# Side-chain swaps in a minibinder against a PemK/MazF family toxin

The target is a bacterial PemK/MazF family toxin from a type II toxin-antitoxin system.

Target sequence: MGNPKPVRSEVWLIDFGIAAKVRPALVVSEPYGDEDRALIGVIPHTTSIRGSQYEIQIDLPFLKRKGAFLLQGFVTVPPPYFVKKLGMLSESQMKLIENGLKDWLRL

Starting binder sequence: NSYEKIAKENLKYYKTPEEKRLFRNFIAFLSEFEKMKKSGASKEELEAFFKKFLEGVKEEQITLVAEFIADEAPDDSARFLARVLAQ

In silico complex, binder last:
């Protein structure tokens, strides 16, 4: 009954608390250590596509609905918010997310 | 019935007969679940109803049920169902 231990590149169903939404989201942060806050950075998945440059569409076998990872939805959440692991992105798919984050945040 | 309309419109996303059957079964479950909520069913009764649905779901299909919850359930019901699923 311990807390889940999400790993970078995993997609999880997440309960976003006060937002009252349950959505798939991609883990993009590094593991935290003992001196860090227990917070995990995630990018939510949405099926409400607007055509934004910050909507990254990735075809995944475990997300049947067409959608996109919304970079602008980035948020940190604590481990108890993680409900169920759905799958993982490949290295090349993670690069698309990483490049989008670099563009959005001018890194 | 809005859930029958949802089933007709969204079934196209699921390719195999087994996936389609699970989706239809989930929509039928969700329709009854929402009726039970309106009729004042307790949280214990609602949880038991969902656990009964889950008895018919294979382990490898649980991630698909998670997607159904996120995509089809009203937000308050989705939170409740997701928490039961995580148990």
């Amino acid at each position: 009954m311990g807390n889940p231990k999400p790993v970078r590149s995993e997609v999880w169903l997440i309960d976003f608390g006060i937002a009252a939404k349950v959505r798939p989201a991609l883990v993009v942060s590094e593991p935290y250590g003992d001196e860090d806050r227990a917070l995990i950075g995630v990018i939510p998945h949405t099926t409400s596509i607007r055509g934004s440059q910050y909507e990254i569409q990735i075809d995944l076998p475990f997300l049947k609905r067409k959608g996109a990872f919304l970079l602008q939805g980035f948020v940190t959440v604590p481990p108890p918010y993680f409900v169920k692991k759905l799958g993982m992105l490949s290295e090349s798919q993670m690069k698309l997310i990483e490049n989008g984050l670099k563009d959005w945040l001018r890194l | 019935n809005s859930y029958e309309k949802i089933a007709k419109e969204n079934l196209k996303y699921y390719k195999t007969p087994e996936e389609k059957r699970l989706f239809r079964n989930f929509i039928a479950f969700l329709s009854e679940f929402e009726k039970m909520k309106k009729s004042g069913a307790s949280k214990e009764e609602l949880e038991a109803f969902f656990k009964k649905f889950l008895e018919g779901v294979k382990e490898e299909q649980i991630t698909l049920v998670a997607e159904f919850i996120a995509d089809e359930a009203p937000d308050d019901s989705a939170r409740f169902l997701a928490r039961v699923l995580a148990q």

All structures and binding changes described here are computed predictions, not experimental observations.

Round 1. The starting binder, our first reference, receives L64→F in helix 4 and R79→K in helix 5. The variant is predicted to bind more weakly. In the reference, L64 only grazes target K64, while R79 lies against target D15 and G17 and forms a salt bridge with D15. Lysine keeps the charge but lacks arginine's broad, hydrogen-bonding guanidinium group. That may matter, but the variant cannot be placed reliably on the target and either swap could be responsible. The reference stays.

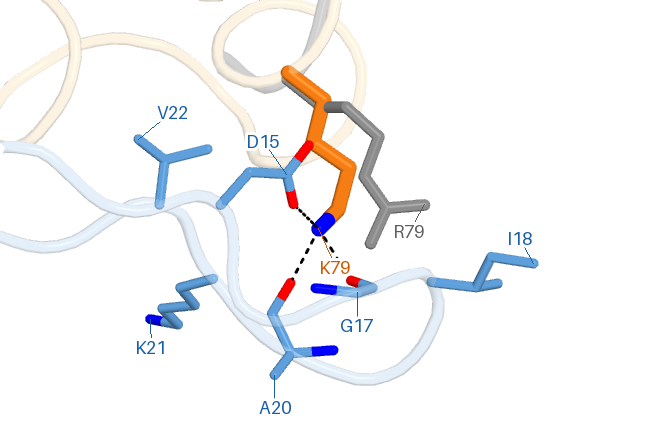
Binder swap R79→K, with the old side chain gray, the new one orange, and target residues including D15, G17 and I18 blue. The close-ups each come from a single predicted structure, whose polar contacts are dashed; the text counts only contacts that most of the models share.

Round 2. Making Y13→M and A66→K in the binder is expected to weaken the complex greatly. Y13, in helix 1, rests against target R65, and A66, in helix 4, just reaches target L13 and L86. No dependable pose emerges, so I can only infer that a long, charged lysine sits badly beside two leucines, that methionine replaces the ring poorly, or both. Neither swap is kept.

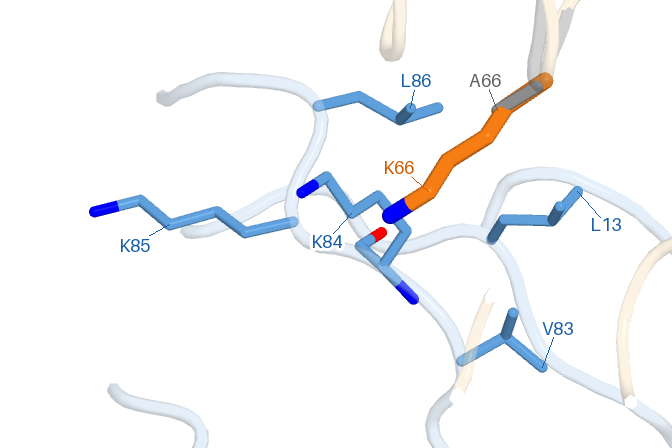
Binder swap A66→K near target L13, K84 and L86, with the variant laid onto the earlier design's pose.

Round 3. Next come binder swaps K51→R in helix 3 and L81→I in helix 5, which improve predicted affinity. Neither position holds a steady contact with the target before or after, so the contacts do not explain the gain. An effect on the binder's own packing is conceivable. Both swaps enter the new reference.

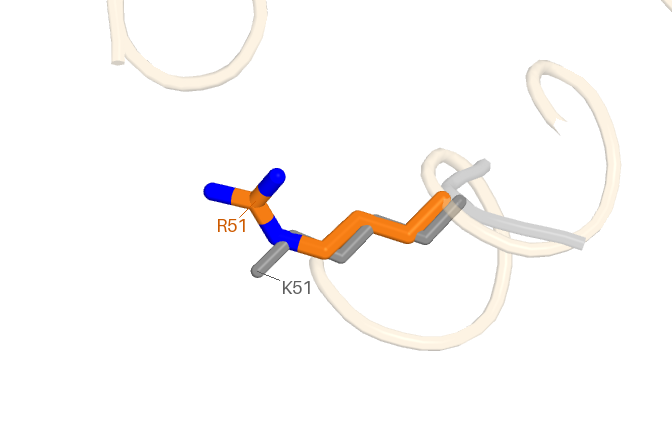
Binder swap K51→R, with no target residue close enough to be drawn.

Round 4. Within the binder's helix 4, D71→N increases predicted affinity. The aspartate lies against target R65 and forms a salt bridge with it; asparagine, nearly the same shape, keeps the packing and gives up the bridge. Binder E72 also pairs with that arginine, so perhaps a second carboxylate costs more in desolvation and repulsion from its neighbour than it returns. N71 is carried forward.

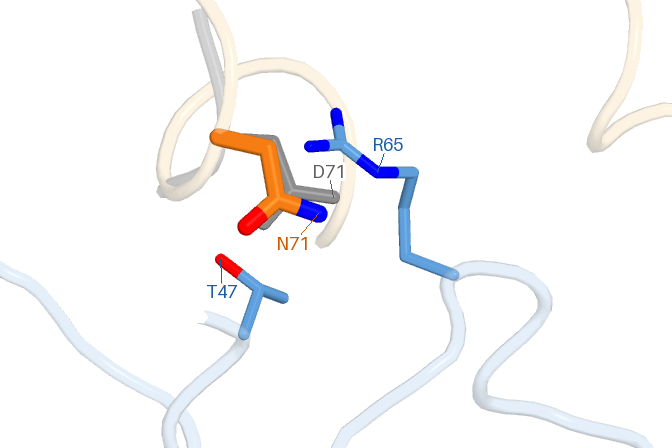
Binder swap D71→N beside target T47 and R65.

Round 5. Once Y13→K is introduced into the binder, the modelled interaction weakens. Lysine still lies along target R65, as the tyrosine does, but it puts a positive charge beside the arginine in place of an aromatic ring. Repulsion and loss of the ring are the likely costs. Elsewhere, binder A82 loses target V22, and added packing against target K64 and K84 does not make up the difference. Y13 stays.

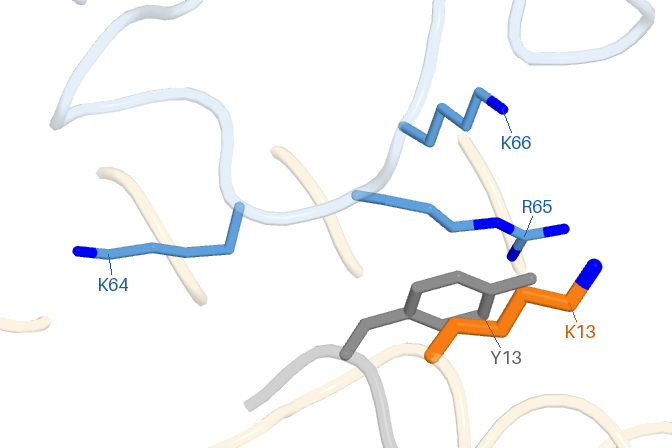
Binder swap Y13→K beside target K64, R65 and K66.

Round 6. Against the reference, a binder with Y14→Q and R83→L is predicted to bind far more weakly. Y14, in a loop, leans on target K64, and R83, in helix 5, forms a salt bridge with target D15. The pair thus removes an aromatic surface from one patch and a complementary charge from another. The variant has no trustworthy pose, the two losses cannot be separated, and both swaps are dropped.

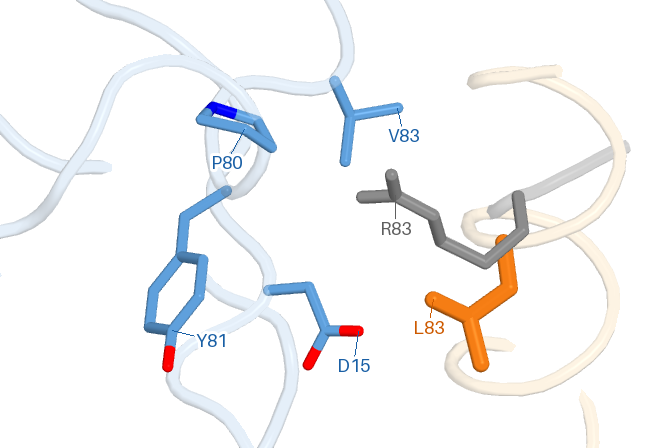
Binder swap R83→L with target D15, P80, Y81 and V83.

Round 7. The binder swaps E59→N and A82→K are expected to weaken the complex severely. E59, in helix 4, has no lasting target contact, whereas A82, in helix 5, sits on target strand residues V22 and V83. I suspect the lysine, which would force length and charge against two valines, though there is no reliable pose to check. The reference is unchanged.

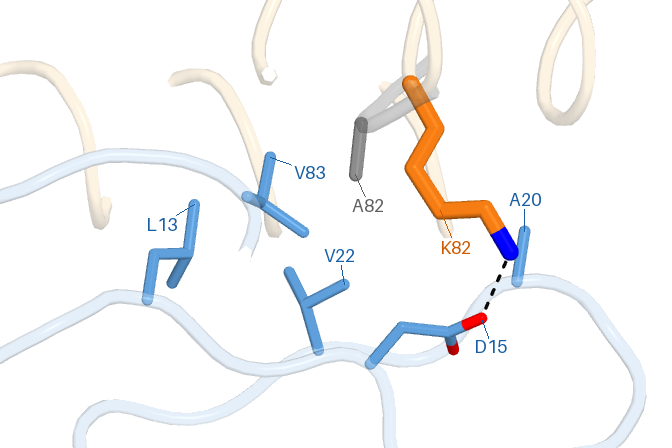
Binder swap A82→K among target residues including L13, V22 and V83.

Round 8. As for A82→I alone, it sharply lowers the binder's predicted affinity. Isoleucine keeps the alanine's contacts with target V22 and V83 and adds target L13, so a longer contact list is no guarantee of a better fit. Probably the helix lies so close to the target's strands that a methyl group fills the space and a branched side chain crowds it. A82 stays.

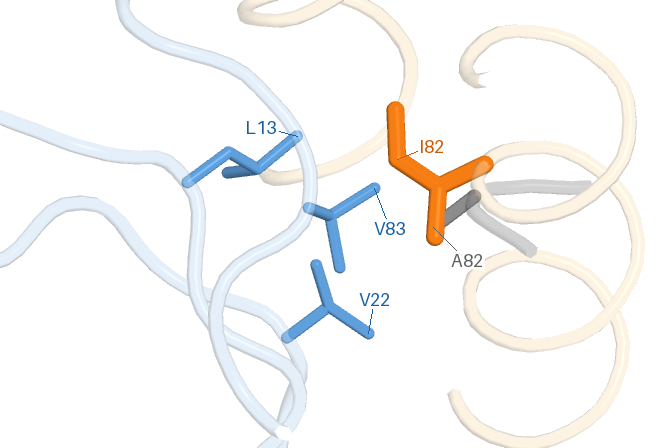
Binder swap A82→I with target L13, V22 and V83.

Round 9. Within the binder, A66→V and N71→I together cause a large drop in computed affinity. V66 packs against target L13 and L86, which alanine only brushes, and I71 adds target T47 to the existing contact with target R65. Meanwhile binder T63 loses target L86 and binder A82 loses target V22. The added bulk may shift how the helices seat, though neither swap can be blamed alone. Both are discarded.

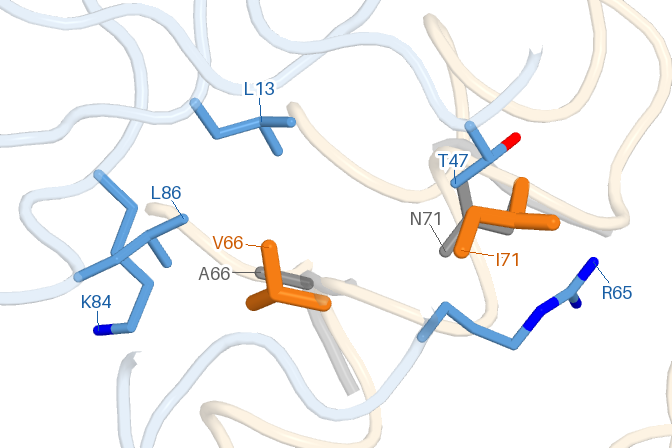
Binder swaps N71→I and A66→V with target L13, T47, R65, K84 and L86.

Round 10. Once the binder carries Y13→H and E72→H, the predicted interaction weakens. H13 still rests on target R65, but H72, in helix 4, only skims that arginine where glutamate makes a salt bridge. Binder N10 gains a hydrogen bond to it, while binder N71 loses its packing there. The missing bridge is a plausible cause, but so is the smaller ring at position 13. The reference holds.

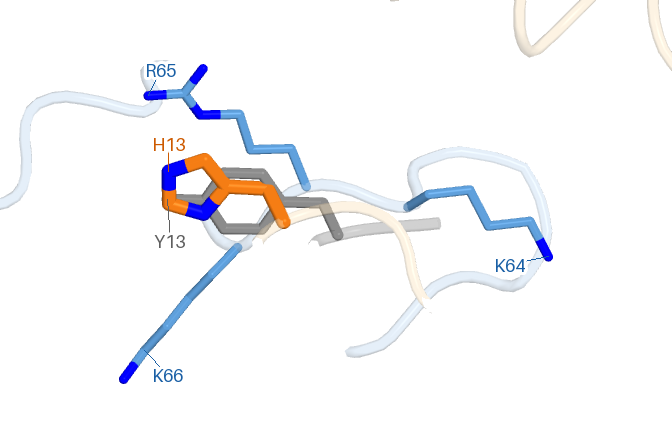
Binder swap Y13→H beside target K64, R65 and K66.

Round 11. Compared with the reference, the variant with T63→A and E67→I in binder helix 4 is predicted to bind more tightly. E67 lies against target L63, K64 and R65 and hydrogen-bonds to the backbone of the latter two. Isoleucine gives up those bonds and packs against target L63, K64 and L86. At binder position 63, threonine's packing on target L86 dwindles to a light touch with alanine.

My reading is that a hydrophobic side chain suits the two target leucines better than a carboxylate, with the alanine perhaps making room, but the credit belongs to the pair. Binder L64 and A66 also gain packing on target K64 and K84, respectively. This variant becomes the reference.

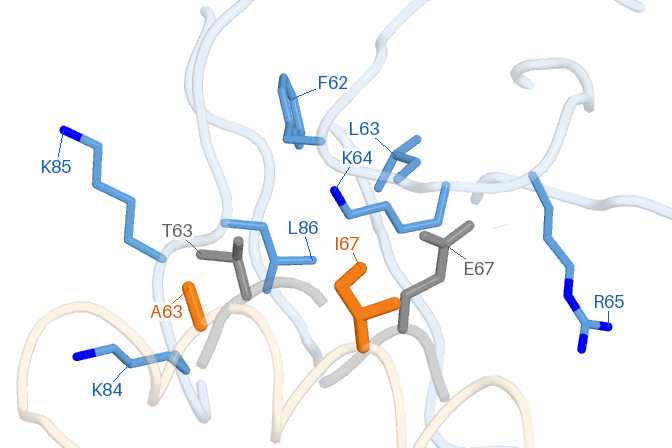
Binder swaps E67→I and T63→A with target residues including L63, K64, R65 and L86.

Round 12. The binder swap A82→F is expected to make the complex much weaker. Alanine fits against target V22 and V83, whereas the phenylalanine variant finds no convincing placement. As with isoleucine, hydrophobicity is not enough, and size looks like the constraint. The alanine is retained.

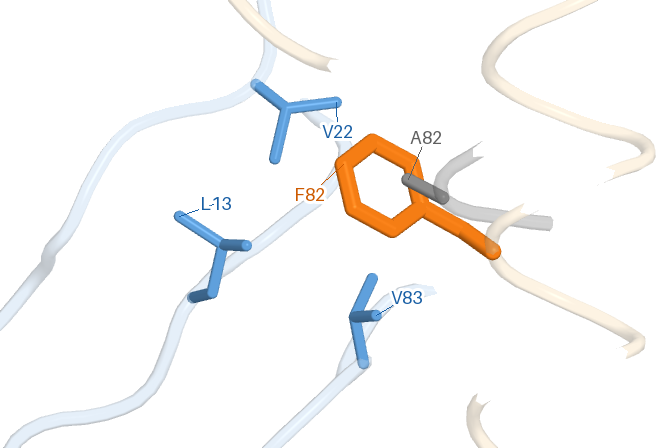
Binder swap A82→F with target L13, V22 and V83.

Round 13. With S31→E in helix 2 and D76→P in helix 5, the binder's predicted affinity stays about as it is. Neither position engages the target steadily in either form. Binder R79 trades hydrogen bonds to the backbone of target G17 and A20 for packing against G17, which suggests some latitude in how it meets that loop. The swaps are not carried forward.

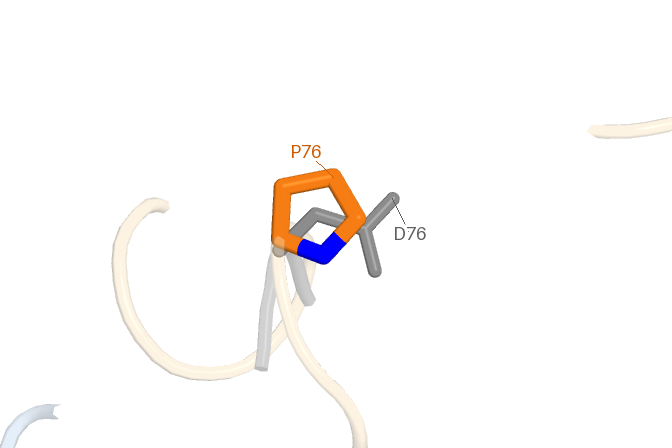
Binder swap D76→P, with no target residue near enough to be shown.

Round 14. Within the binder's helix 5, A86→G greatly decreases predicted affinity. The alanine methyl rests on target V83, which glycine hardly reaches. Contacts shift elsewhere too: binder R83 gains a hydrogen bond to the backbone of target P80, but binder L64 and A66 lose their packing. Glycine probably costs both a hydrophobic contact and some helix stability. A86 stays.

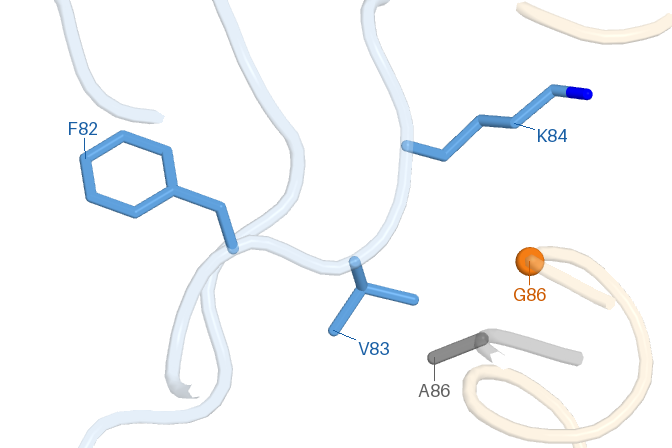
Binder swap A86→G beside target F82, V83 and K84.

Round 15. Once Y14→W and A70→L go into the binder, the modelled interaction becomes far weaker. In the reference, Y14 lies against target K64, and A70, in helix 4, lightly touches target L13, V22 and P24. What looks like a hydrophobic gap may be too shallow for leucine, or tryptophan may not suit the loop. Without a credible pose the question stays open, and neither swap is kept.

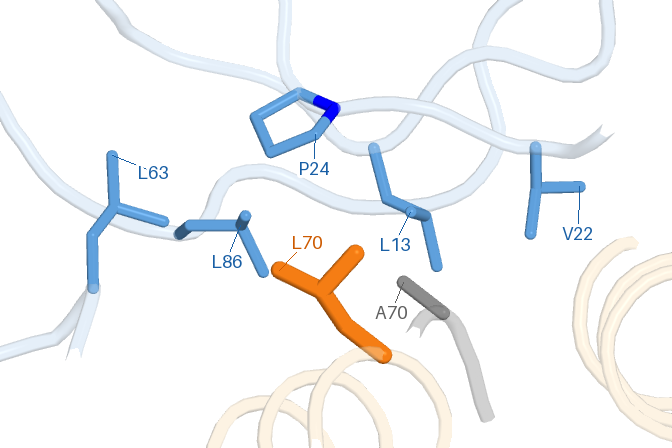
Binder swap A70→L among target L13, V22, P24, L63 and L86.

Round 16. Set beside the reference, a binder with N10→S and A63→D is predicted to bind much less tightly. Both original contacts are slight: N10, in helix 1, with target R65, and A63 with target K84, K85 and L86. The lysines might seem to invite an aspartate, but a carboxylate close to the leucine and the strand backbone could be costly to desolvate. That is conjecture, given two swaps and no settled pose. The reference stands.

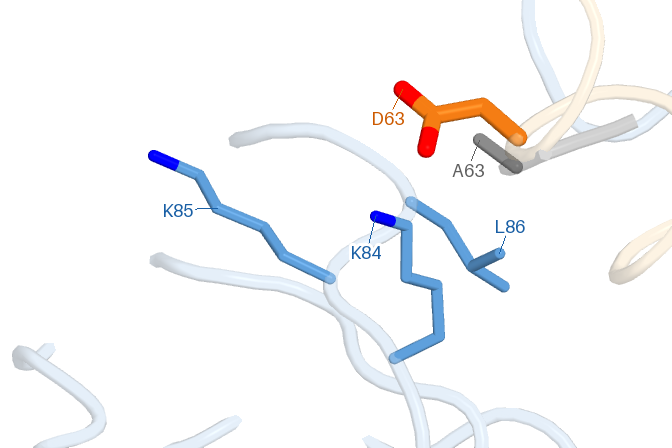
Binder swap A63→D beside target K84, K85 and L86.

Round 17. The single binder swap R79→N is expected to weaken the complex drastically. In the reference, this arginine packs against target D15 and I18, forms a salt bridge with D15, and hydrogen-bonds to the target backbone at G17, I18 and A20. The variant cannot be positioned with confidence. Short, neutral asparagine presumably cannot span that network, and R79 is retained.

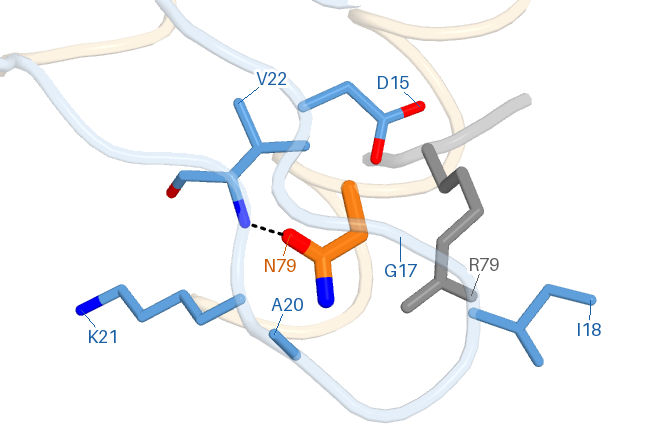
Binder swap R79→N with target residues including D15, G17, I18 and A20.

Round 18. As for A66→W with R79→F, the pair steeply reduces the binder's computed affinity. A66 now sits against target L13 and K84, where tryptophan is unlikely to fit. Phenylalanine can supply neither the arginine's salt bridge to target D15 nor its hydrogen bonds to the adjoining loop. Either could account for the result, and no reliable pose helps to decide. Both are dropped.

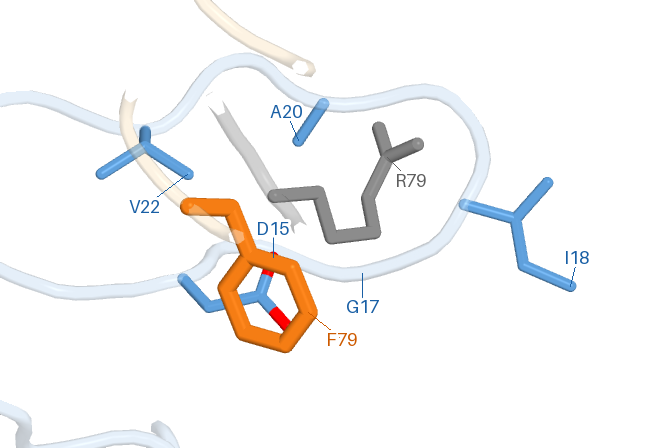
Binder swap R79→F with target D15, G17, I18, A20 and V22.

Round 19. Once A82→L and L85→Y are introduced into binder helix 5, the predicted interaction weakens greatly. L82 keeps target V22 but exchanges target V83 for L13. Position 85 also leaves target V83, instead packing against target K84 and making a backbone hydrogen bond with it. Along binder helix 4, A63 and A70 gain contacts while I62, L64 and A66 lose some. This fits extra bulk at position 82 displacing the helices, although the tyrosine may contribute. The reference is kept.

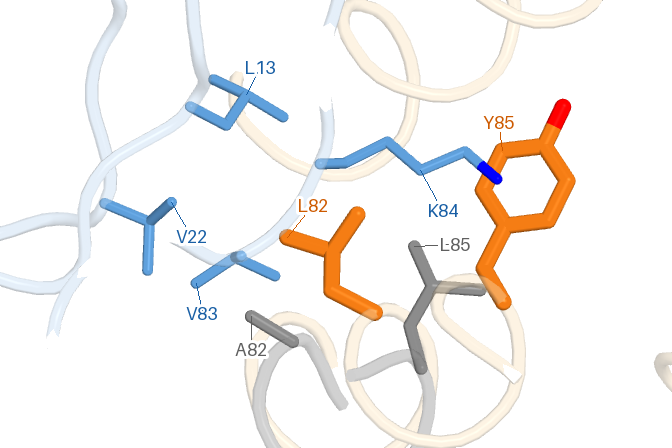
Binder swaps A82→L and L85→Y with target L13, V22, V83 and K84.

The best design overall is the reference from round 11, carrying K51→R, T63→A, E67→I, D71→N and L81→I. It is predicted to bind far better than the starting binder, and its interface is modelled with confidence.

Final binder sequence: NSYEKIAKENLKYYKTPEEKRLFRNFIAFLSEFEKMKKSGASKEELEAFFRKFLEGVKEEQIALVAIFIANEAPDDSARFIARVLAQ

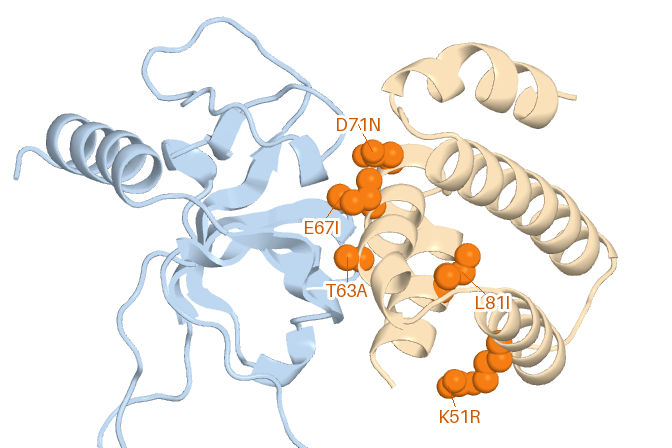
The whole final complex, with the target pale blue, the binder pale orange, and side chains that differ from the start as orange spheres.

The predictions favor a binder that lays helices 4 and 5 close against the target's hydrophobic strand residues L13, V22, V83 and L86. Alanine is preferred at binder positions 82 and 86: every larger residue tried at 82 fares far worse, as does glycine at 86. Alanine also looks suitable at binder positions 63, 66 and 70, though that evidence comes only from paired swaps. Larger hydrophobic side chains belong alongside these, with binder I67 against target L63, K64 and L86, and binder L85 against target V83.

Around this core, the predictions favor arginine at binder position 79, holding target D15 and the adjoining loop backbone, with binder R83 supplying a second salt bridge. Target K64 and R65 are met by the binder's aromatic Y13 and Y14, acidic E19 and E72, and neutral N71, which does better than aspartate. The things to avoid are a positive charge beside target R65, loss of the arginine at binder position 79, and bulk or charge at the close-fitting alanines, even where a larger side chain adds contacts.